The target is TMV resistance protein N-like from Myrtoideae, possibly a single domain of it.

Target sequence: MASSSKPKKIYDVFLSFRGTDVRHNFVGHLYQALDRIGIYTFRDSEELKKGHNLSTLMKAIEESSIAIIVFSENYASSQWCLTEIAKIMECKEQKNITVLPVFYKVNPNEVRGGRNSYKIAMAEHESKFKKDSDKLKRWKEALLDAGNLSGWHLNDG

Starting minibinder: MKKKYPPFQFEPLTEEQKKILRPEVRSRLEAVMEEFNGVEINDEQFSKFLDEFREIKKLGLTVLEKFILFQLALAVVMRYAENKEDNQ

Predicted structure:
Amino acid sequence: MASSSKPKKIYDVFLSFRGTDVRHNFVGHLYQALDRIGIYTFRDSEELKKGHNLSTLMKAIEESSIAIIVFSENYASSQWCLTEIAKIMECKEQKNITVLPVFYKVNPNEVRGGRNSYKIAMAEHESKFKKDSDKLKRWKEALLDAGNLSGWHLNDG
Amino acid sequence: MKKKYPPFQFEPLTEEQKKILRPEVRSRLEAVMEEFNGVEINDEQFSKFLDEFREIKKLGLTVLEKFILFQLALAVVMRYAENKEDNQ
């Protein structure tokens, strides 16, 4: 068995999402359903801001079997969300996590191609961090790669 | 009437999944899948699915069988969450 040398998995699912968009609607329902069926889920980046640090977040991602990324209108405006997706996609490249995107009222082309709210968010980050090109490049690559994955699509009408 | 989605349907088991599942487990999974195909996943149906899911787990599943069961459960969970939001 090769598993003895690999990172242990504590969580079945890591939820990456923009709380202001989806915490009290879709993600709230999703988390409750996951909990009821017995799927052990790490949630709630807002709570992490008050009681935890970045290393706790990175460890939780490494210790998860699946990452569900809920792309919403303001996902890319959050540096926390972008930091999460960069780590998630790094773990995916290492074949340590399965990634399942949910396109919540956004088109995958907006995510991978940097359109609409995603374009505005990334332009703002570029203005703020213009000398940190490696960070911005990793964020853009993560969005591109995740936006090309097969996933769930929740229509806006 | 609310915005309509297509009736819930499981993706068919792949040939690889069929090889992983012991015949008894596969038969039970396919029966549950047929029961819930075309069904609206409301609170009552979600509770019935939880009961069926629990019964299948009692068969003493292998690690790979548990993973397949998890993927099927996730499809139901996703539709349930969609329905809860759309019915606000």

All structures and binding effects here are computed predictions that experiments would have to confirm.

## Mutant 1: F53M and A81T

Binder F53 rested on target I37, while binder A81 lay against target F26, H29 and L30. With both replaced, the mutant scored far above the start and became the best design so far. The binder shifted: M53 kept I37, T81 kept F26 and H29, and binder D51 gained a salt bridge to target R36. A flexible methionine may have let the helices settle differently, though neither replacement was tested alone.

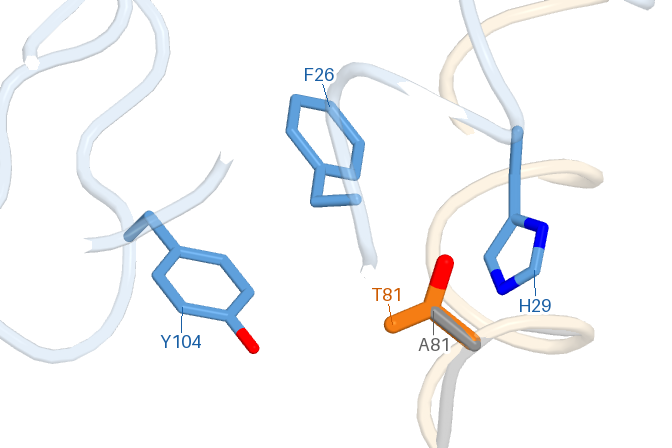
A81T near target F26, H29 and Y104, with the old binder laid onto the new pose (old side chain gray, new orange, target blue). Here and below, any dashes link polar atoms that lie close in one sampled model; a bond that most other predictions lack is treated as absent in the text.

## Mutant 2: S47A and T81V

Both replacements removed a binder hydroxyl: S47 had hydrogen-bonded to target R36, and T81 had touched target F26 and H29. The pair scored far below the best design so far. A47 made no steady contact, while V81 kept its neighbours and added target L154. Losing either polar group could have contributed.

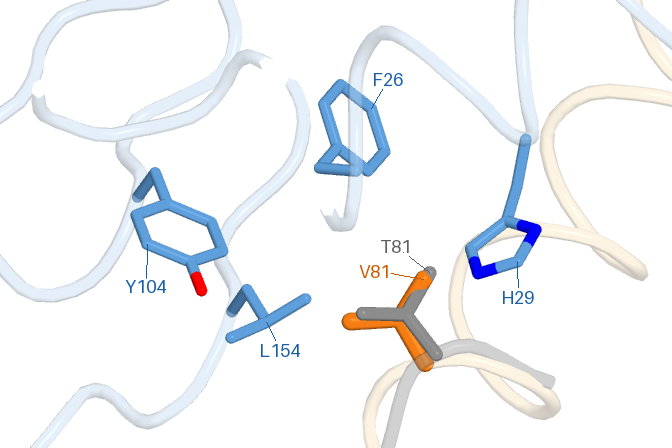
T81V with target F26, H29, Y104 and L154.

## Mutant 3: Q9W and L74F

The binder's loop residue Q9 had no steady partner, whereas its L74 sat among target F26, L30, L100 and V102. This mutant scored below the best design so far. W9 stayed free, and F74 traded L100 for target W152. A rigid ring may have fitted this hydrophobic patch less well than leucine.

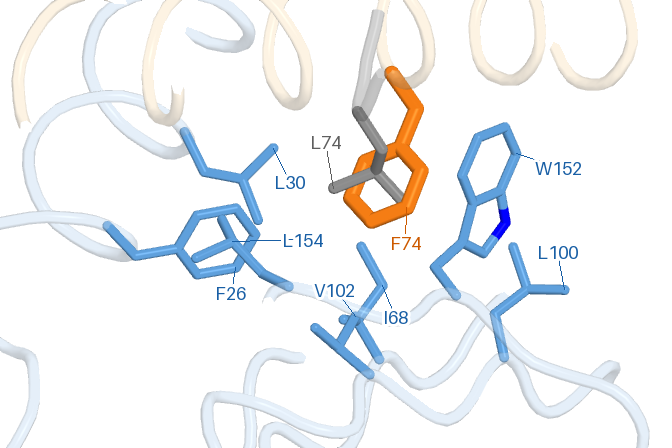
L74F among target F26, L30, L100, V102 and W152.

## Mutant 4: F70I and L74I

Binder F70 touched target V13, L34, I39 and I66, one helical turn from L74 and its hydrophobic patch. The two isoleucines scored above the best design so far and were carried forward. I70 retained L34 and I39, and I74 met target V102 and W152. Both reached less of the target than before, so the benefit may have come from a better match of shapes.

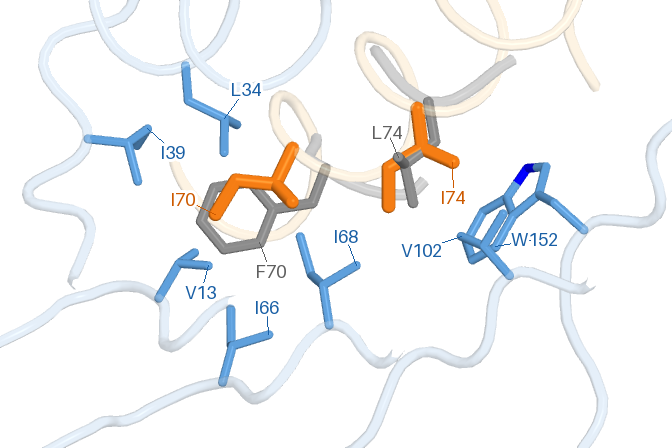
F70I and L74I with target L34, I39, V102 and W152.

## Mutant 5: Y5K and V77F

Binder Y5 leaned on target N155, and binder V77 on target F26, H29 and L30. Replacing them left the mutant about level with the best design so far, which was retained. K5 lost the loop contact, while F77 kept valine's partners, suggesting room for a ring but little reward.

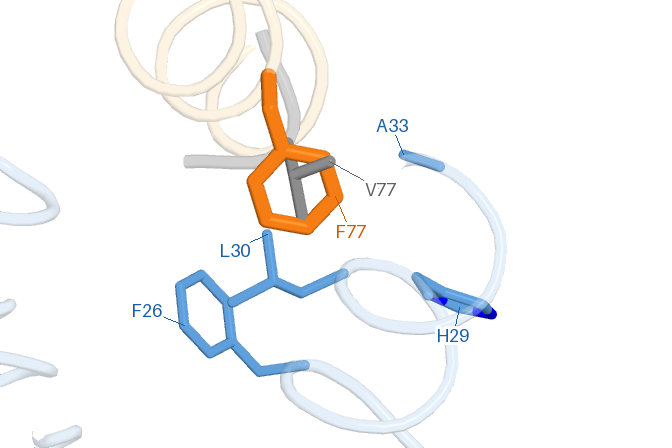
V77F beside target F26, H29, L30 and A33.

## Mutant 6: Y5K and T81A

The same loop replacement was paired with a return to alanine at binder T81, which by then touched target F26 and Y104. The mutant scored about the same and was not adopted. K5 again lost target N155, and A81 touched only F26. Threonine thus appeared dispensable in this background.

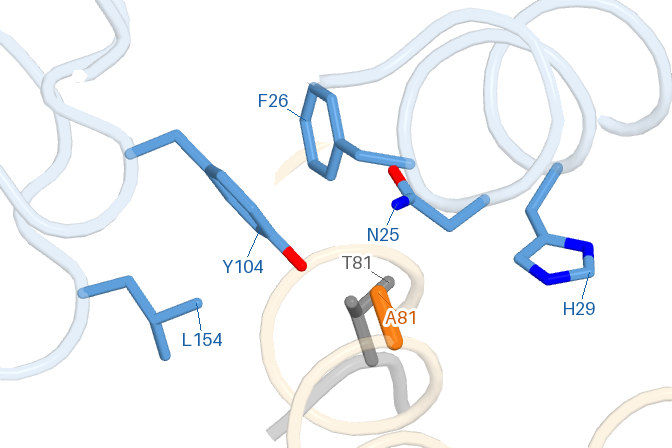
T81A near target N25, F26, H29 and Y104.

## Mutant 7: M53W and E85Q

Binder M53 contacted target R36 and I37, while binder E85 hydrogen-bonded to target Y104 and formed a salt bridge with target K105. The result was a near tie, and neither replacement was kept. W53 added target A33, and Q85 held only a hydrogen bond to K105. Either the charge pair mattered little or the added packing offset its loss.

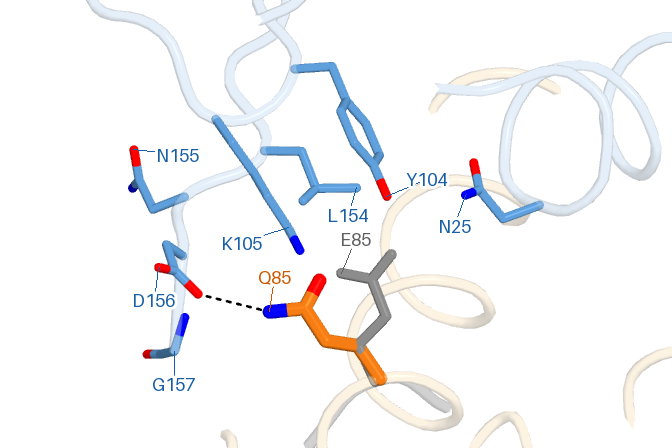
E85Q with target Y104 and K105.

## Mutant 8: L50A and F67A

Binder L50 lay against target Q32, A33 and R36, and binder F67 covered target I66, T98 and L100. Trimmed to alanine at both, the mutant scored above the best design so far and took its place. A50 kept R36, A67 kept L100, and binder R54 gained a hydrogen bond to the R36 backbone. Binder F46 also reached Q32 and A33. Less bulk at one or both sites may have helped neighbouring residues settle.

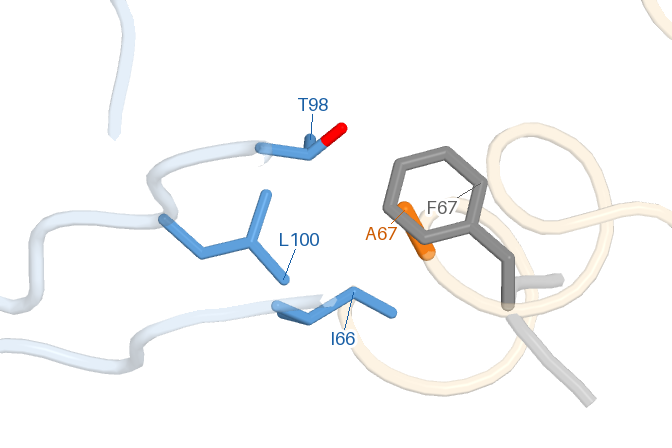
F67A over target I66, T98 and L100.

## Mutant 9: D51Y and I74Y

Binder D51 paired with the charge of target R36, and binder I74 nestled against target I68, V102 and W152. Tyrosines here scored far below the best design so far. The binder shifted and Y51 had no steady contact, although Y74 added target L100 and a hydrogen bond to the backbone of target P101. As in mutant 3, a ring at 74 may have fitted poorly, and the lost salt bridge could have added to the cost.

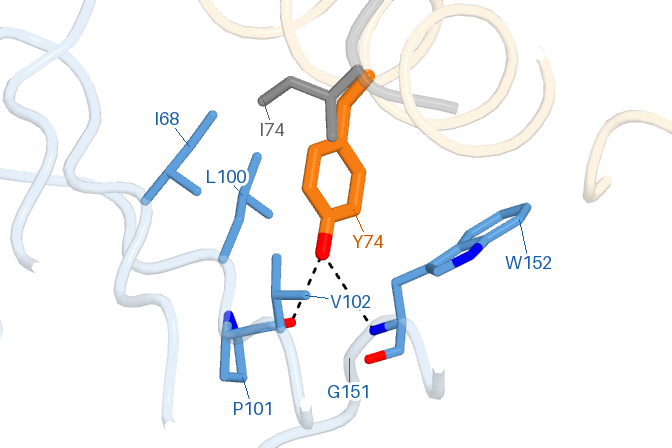
I74Y among target I68, L100, P101, V102 and W152, with the old binder laid onto the new pose.

## Mutant 10: D51N and K84Y

Binder D51 formed the salt bridge to target R36, and binder K84 only grazed target H29. This pair scored on a par with the best design so far and was set aside. N51 hydrogen-bonded to R36, and Y84 rested on H29. A neutral polar partner seemed enough for the arginine, at least alongside Y84.

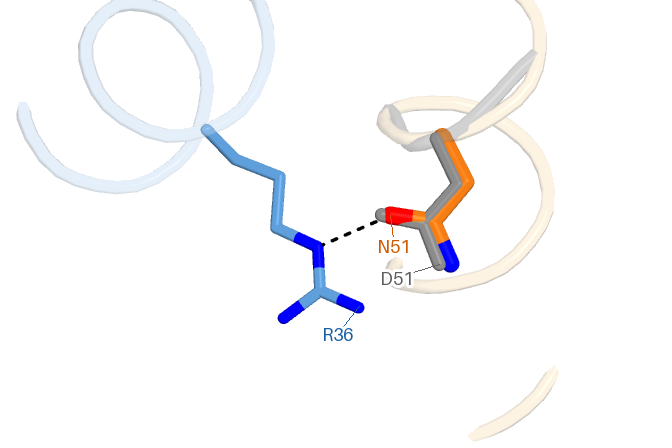
D51N facing target R36.

## Mutant 11: F46R and A75I

Binder F46 spanned target H29, Q32 and A33, and binder A75 touched target W152. Scoring roughly level, the mutant did not displace the best design so far. R46 exchanged the ring's packing for a hydrogen bond to Q32, perhaps an even trade, while I75 stayed on W152.

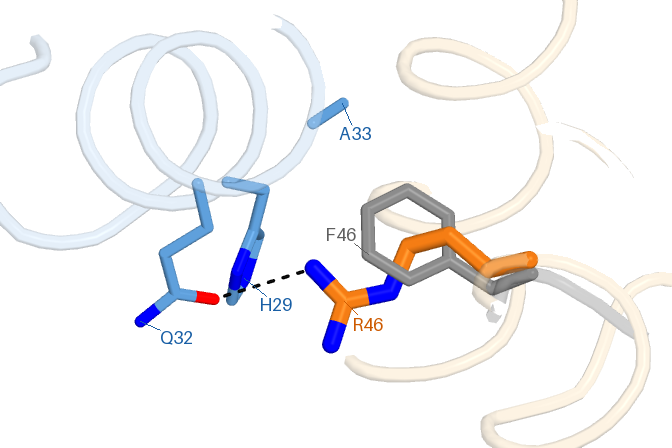
F46R beside target H29, Q32 and A33.

## Mutant 12: V77W and M78W

Binder V77 faced target F26, H29 and L30, and its neighbour M78 faced target F26, Y104 and L154. The double tryptophan scored far below the best design so far. Both rings kept those partners, but binder K57 and L69 lost target I37. Such bulk may have pushed the binder out of place. Since F77 had been tolerated, suspicion fell on position 78 or on tryptophan's greater size.

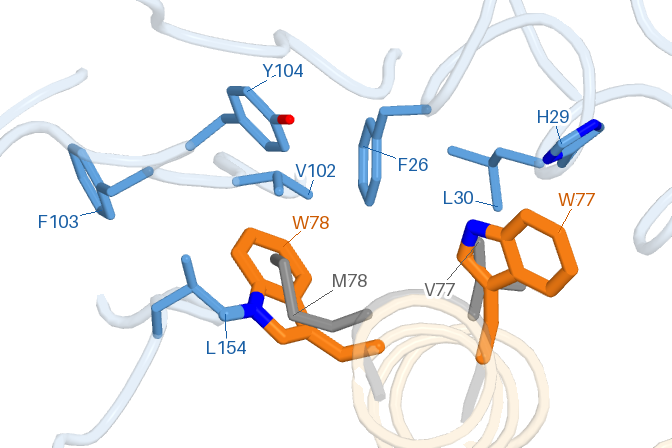
V77W and M78W against target F26, H29, L30, Y104 and L154.

## Mutant 13: S47H and K57H

Binder S47 by then only brushed target R36, while binder K57 touched target I37 and hydrogen-bonded to the backbone of target G38. The histidines scored much the same and were not retained. H47 met R36 and hydrogen-bonded to target Q32, and H57 lay along target I37, G38 and I39. These additions may simply have balanced the lost backbone bond.

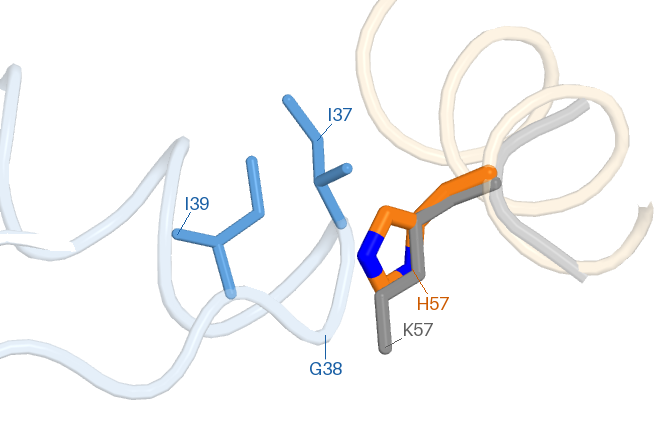
K57H along target I37, G38 and I39.

## Mutant 14: E11N and K57F

Binder E11 reached target W152 from a loop, and binder K57 engaged target I37 and G38. Neither clearly above nor below, this mutant left the best design so far in place. N11 lost its contact, F57 covered target I37 through I39, and binder K66 stopped packing against target D12 and I66. Position 57 apparently accepted varied chemistry.

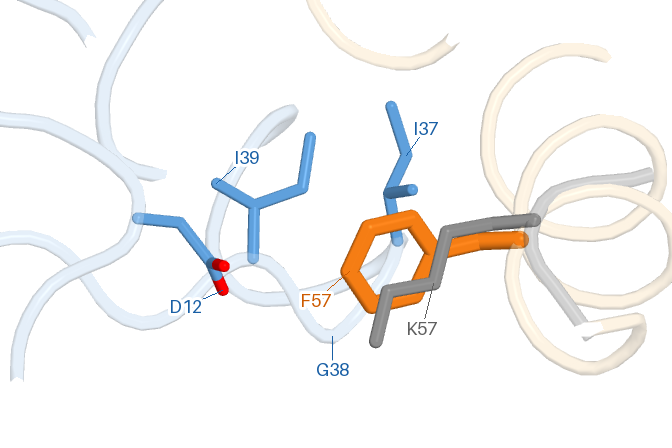
K57F near target D12, I37, G38 and I39.

## Mutant 15: L64Y and E85R

Binder L64 skimmed target T98, and binder E85 bonded to target Y104 and K105. The mutant scored about even and was not carried forward. Y64 remained marginal, while R85 lost both bonds and put a positive charge near K105. Tolerance of this reversal suggested that the salt bridge contributed little, as is common for charges exposed to water.

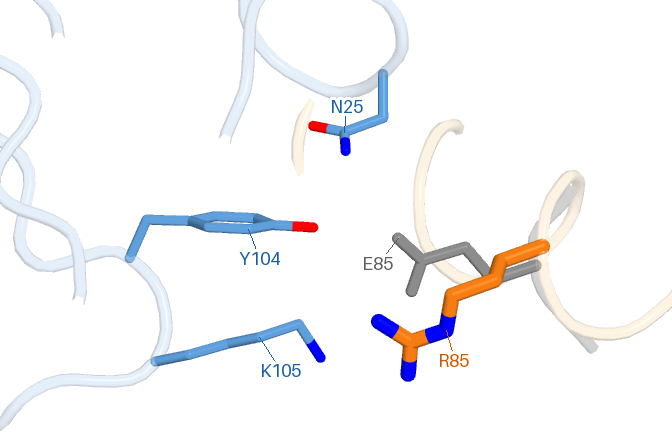
E85R with target N25, Y104 and K105.

## Mutant 16: A67W and T81Q

Binder A67 touched target L100, and binder T81 sat against target N25, F26 and H29. Together the larger residues scored below the best design so far. W67 spread onto target I66, T98 and V99, and Q81 hydrogen-bonded to H29 and the F26 backbone. However, binder V63 and K66 lost target I66, so the added bulk may have displaced existing packing.

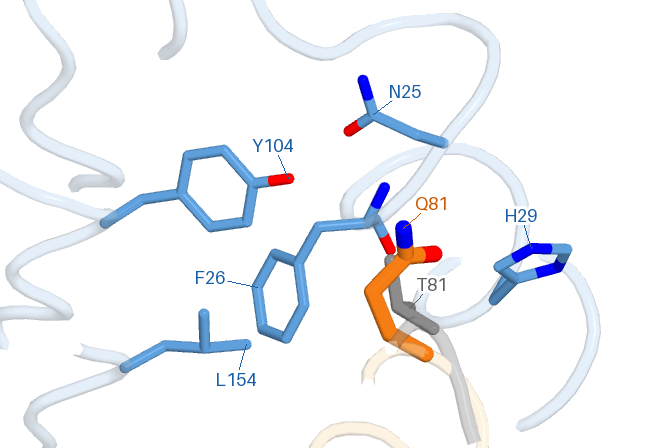
T81Q among target N25, F26, H29 and L154.

## Mutant 17: R54K and A75M

Binder R54 lay on target I37 and hydrogen-bonded to the backbone of target R36, while binder A75 met target W152. The pair scored level with the best design so far, or nearly so, and was not kept. K54 retained only I37, and M75 stayed on W152, suggesting that the backbone bond was dispensable.

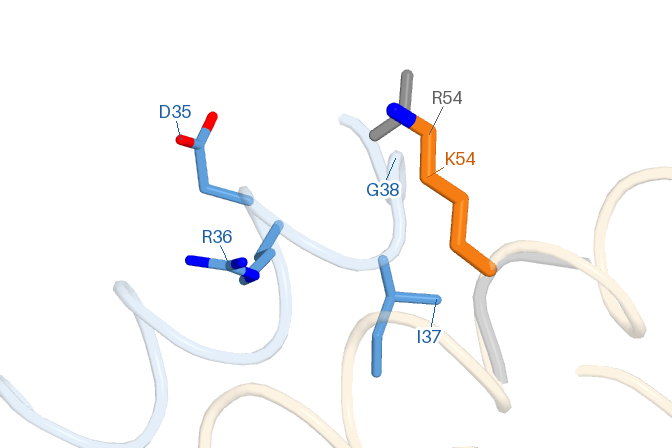
R54K beside target D35, R36, I37 and G38.

## What the predictions favor

The best design overall was mutant 8, which scored far above the start and had a confidently predicted interface. It carried L50A, F53M, F67A, F70I, L74I and A81T.

Final sequence: MKKKYPPFQFEPLTEEQKKILRPEVRSRLEAVMEEFNGVEINDEQFSKFADEMREIKKLGLTVLEKAILIQLAIAVVMRYTENKEDNQ

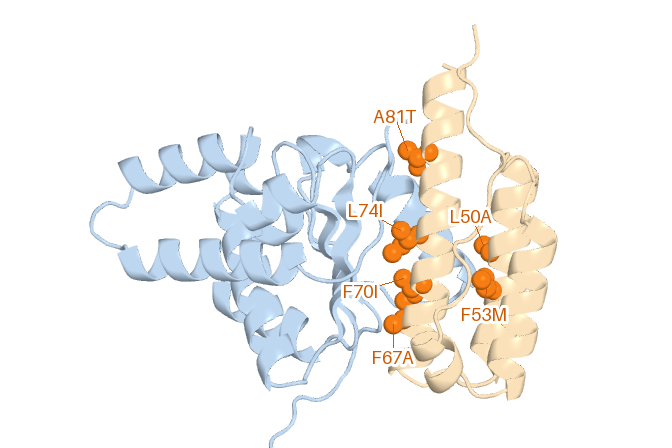
The final complex, with the target pale blue, the binder pale orange and side chains that differ from the start as orange spheres.

The predictions favor a binder helix that lays moderately sized, nonaromatic side chains along the target's hydrophobic face: I70 on target L34, I39 and L100, I74 on target I68, V102 and W152, and V77 and M78 around target F26. A second helix covers target R36 and I37, with methionine at binder position 53 and a polar partner for the arginine at 51. Small residues appear to suit binder positions 50 and 67 (alanine) and 81 (threonine or alanine), while 46, 54, 57, 75 and 85 tolerate change.

The predictions argue against rings at binder position 74, tryptophans at 77 and 78 together, enlarging both 67 and 81, and removing the hydroxyls at 47 and 81 at once. Because replacements came in pairs, these preferences remain inferences, but modelled binding seemed to depend more on fit than on added contacts.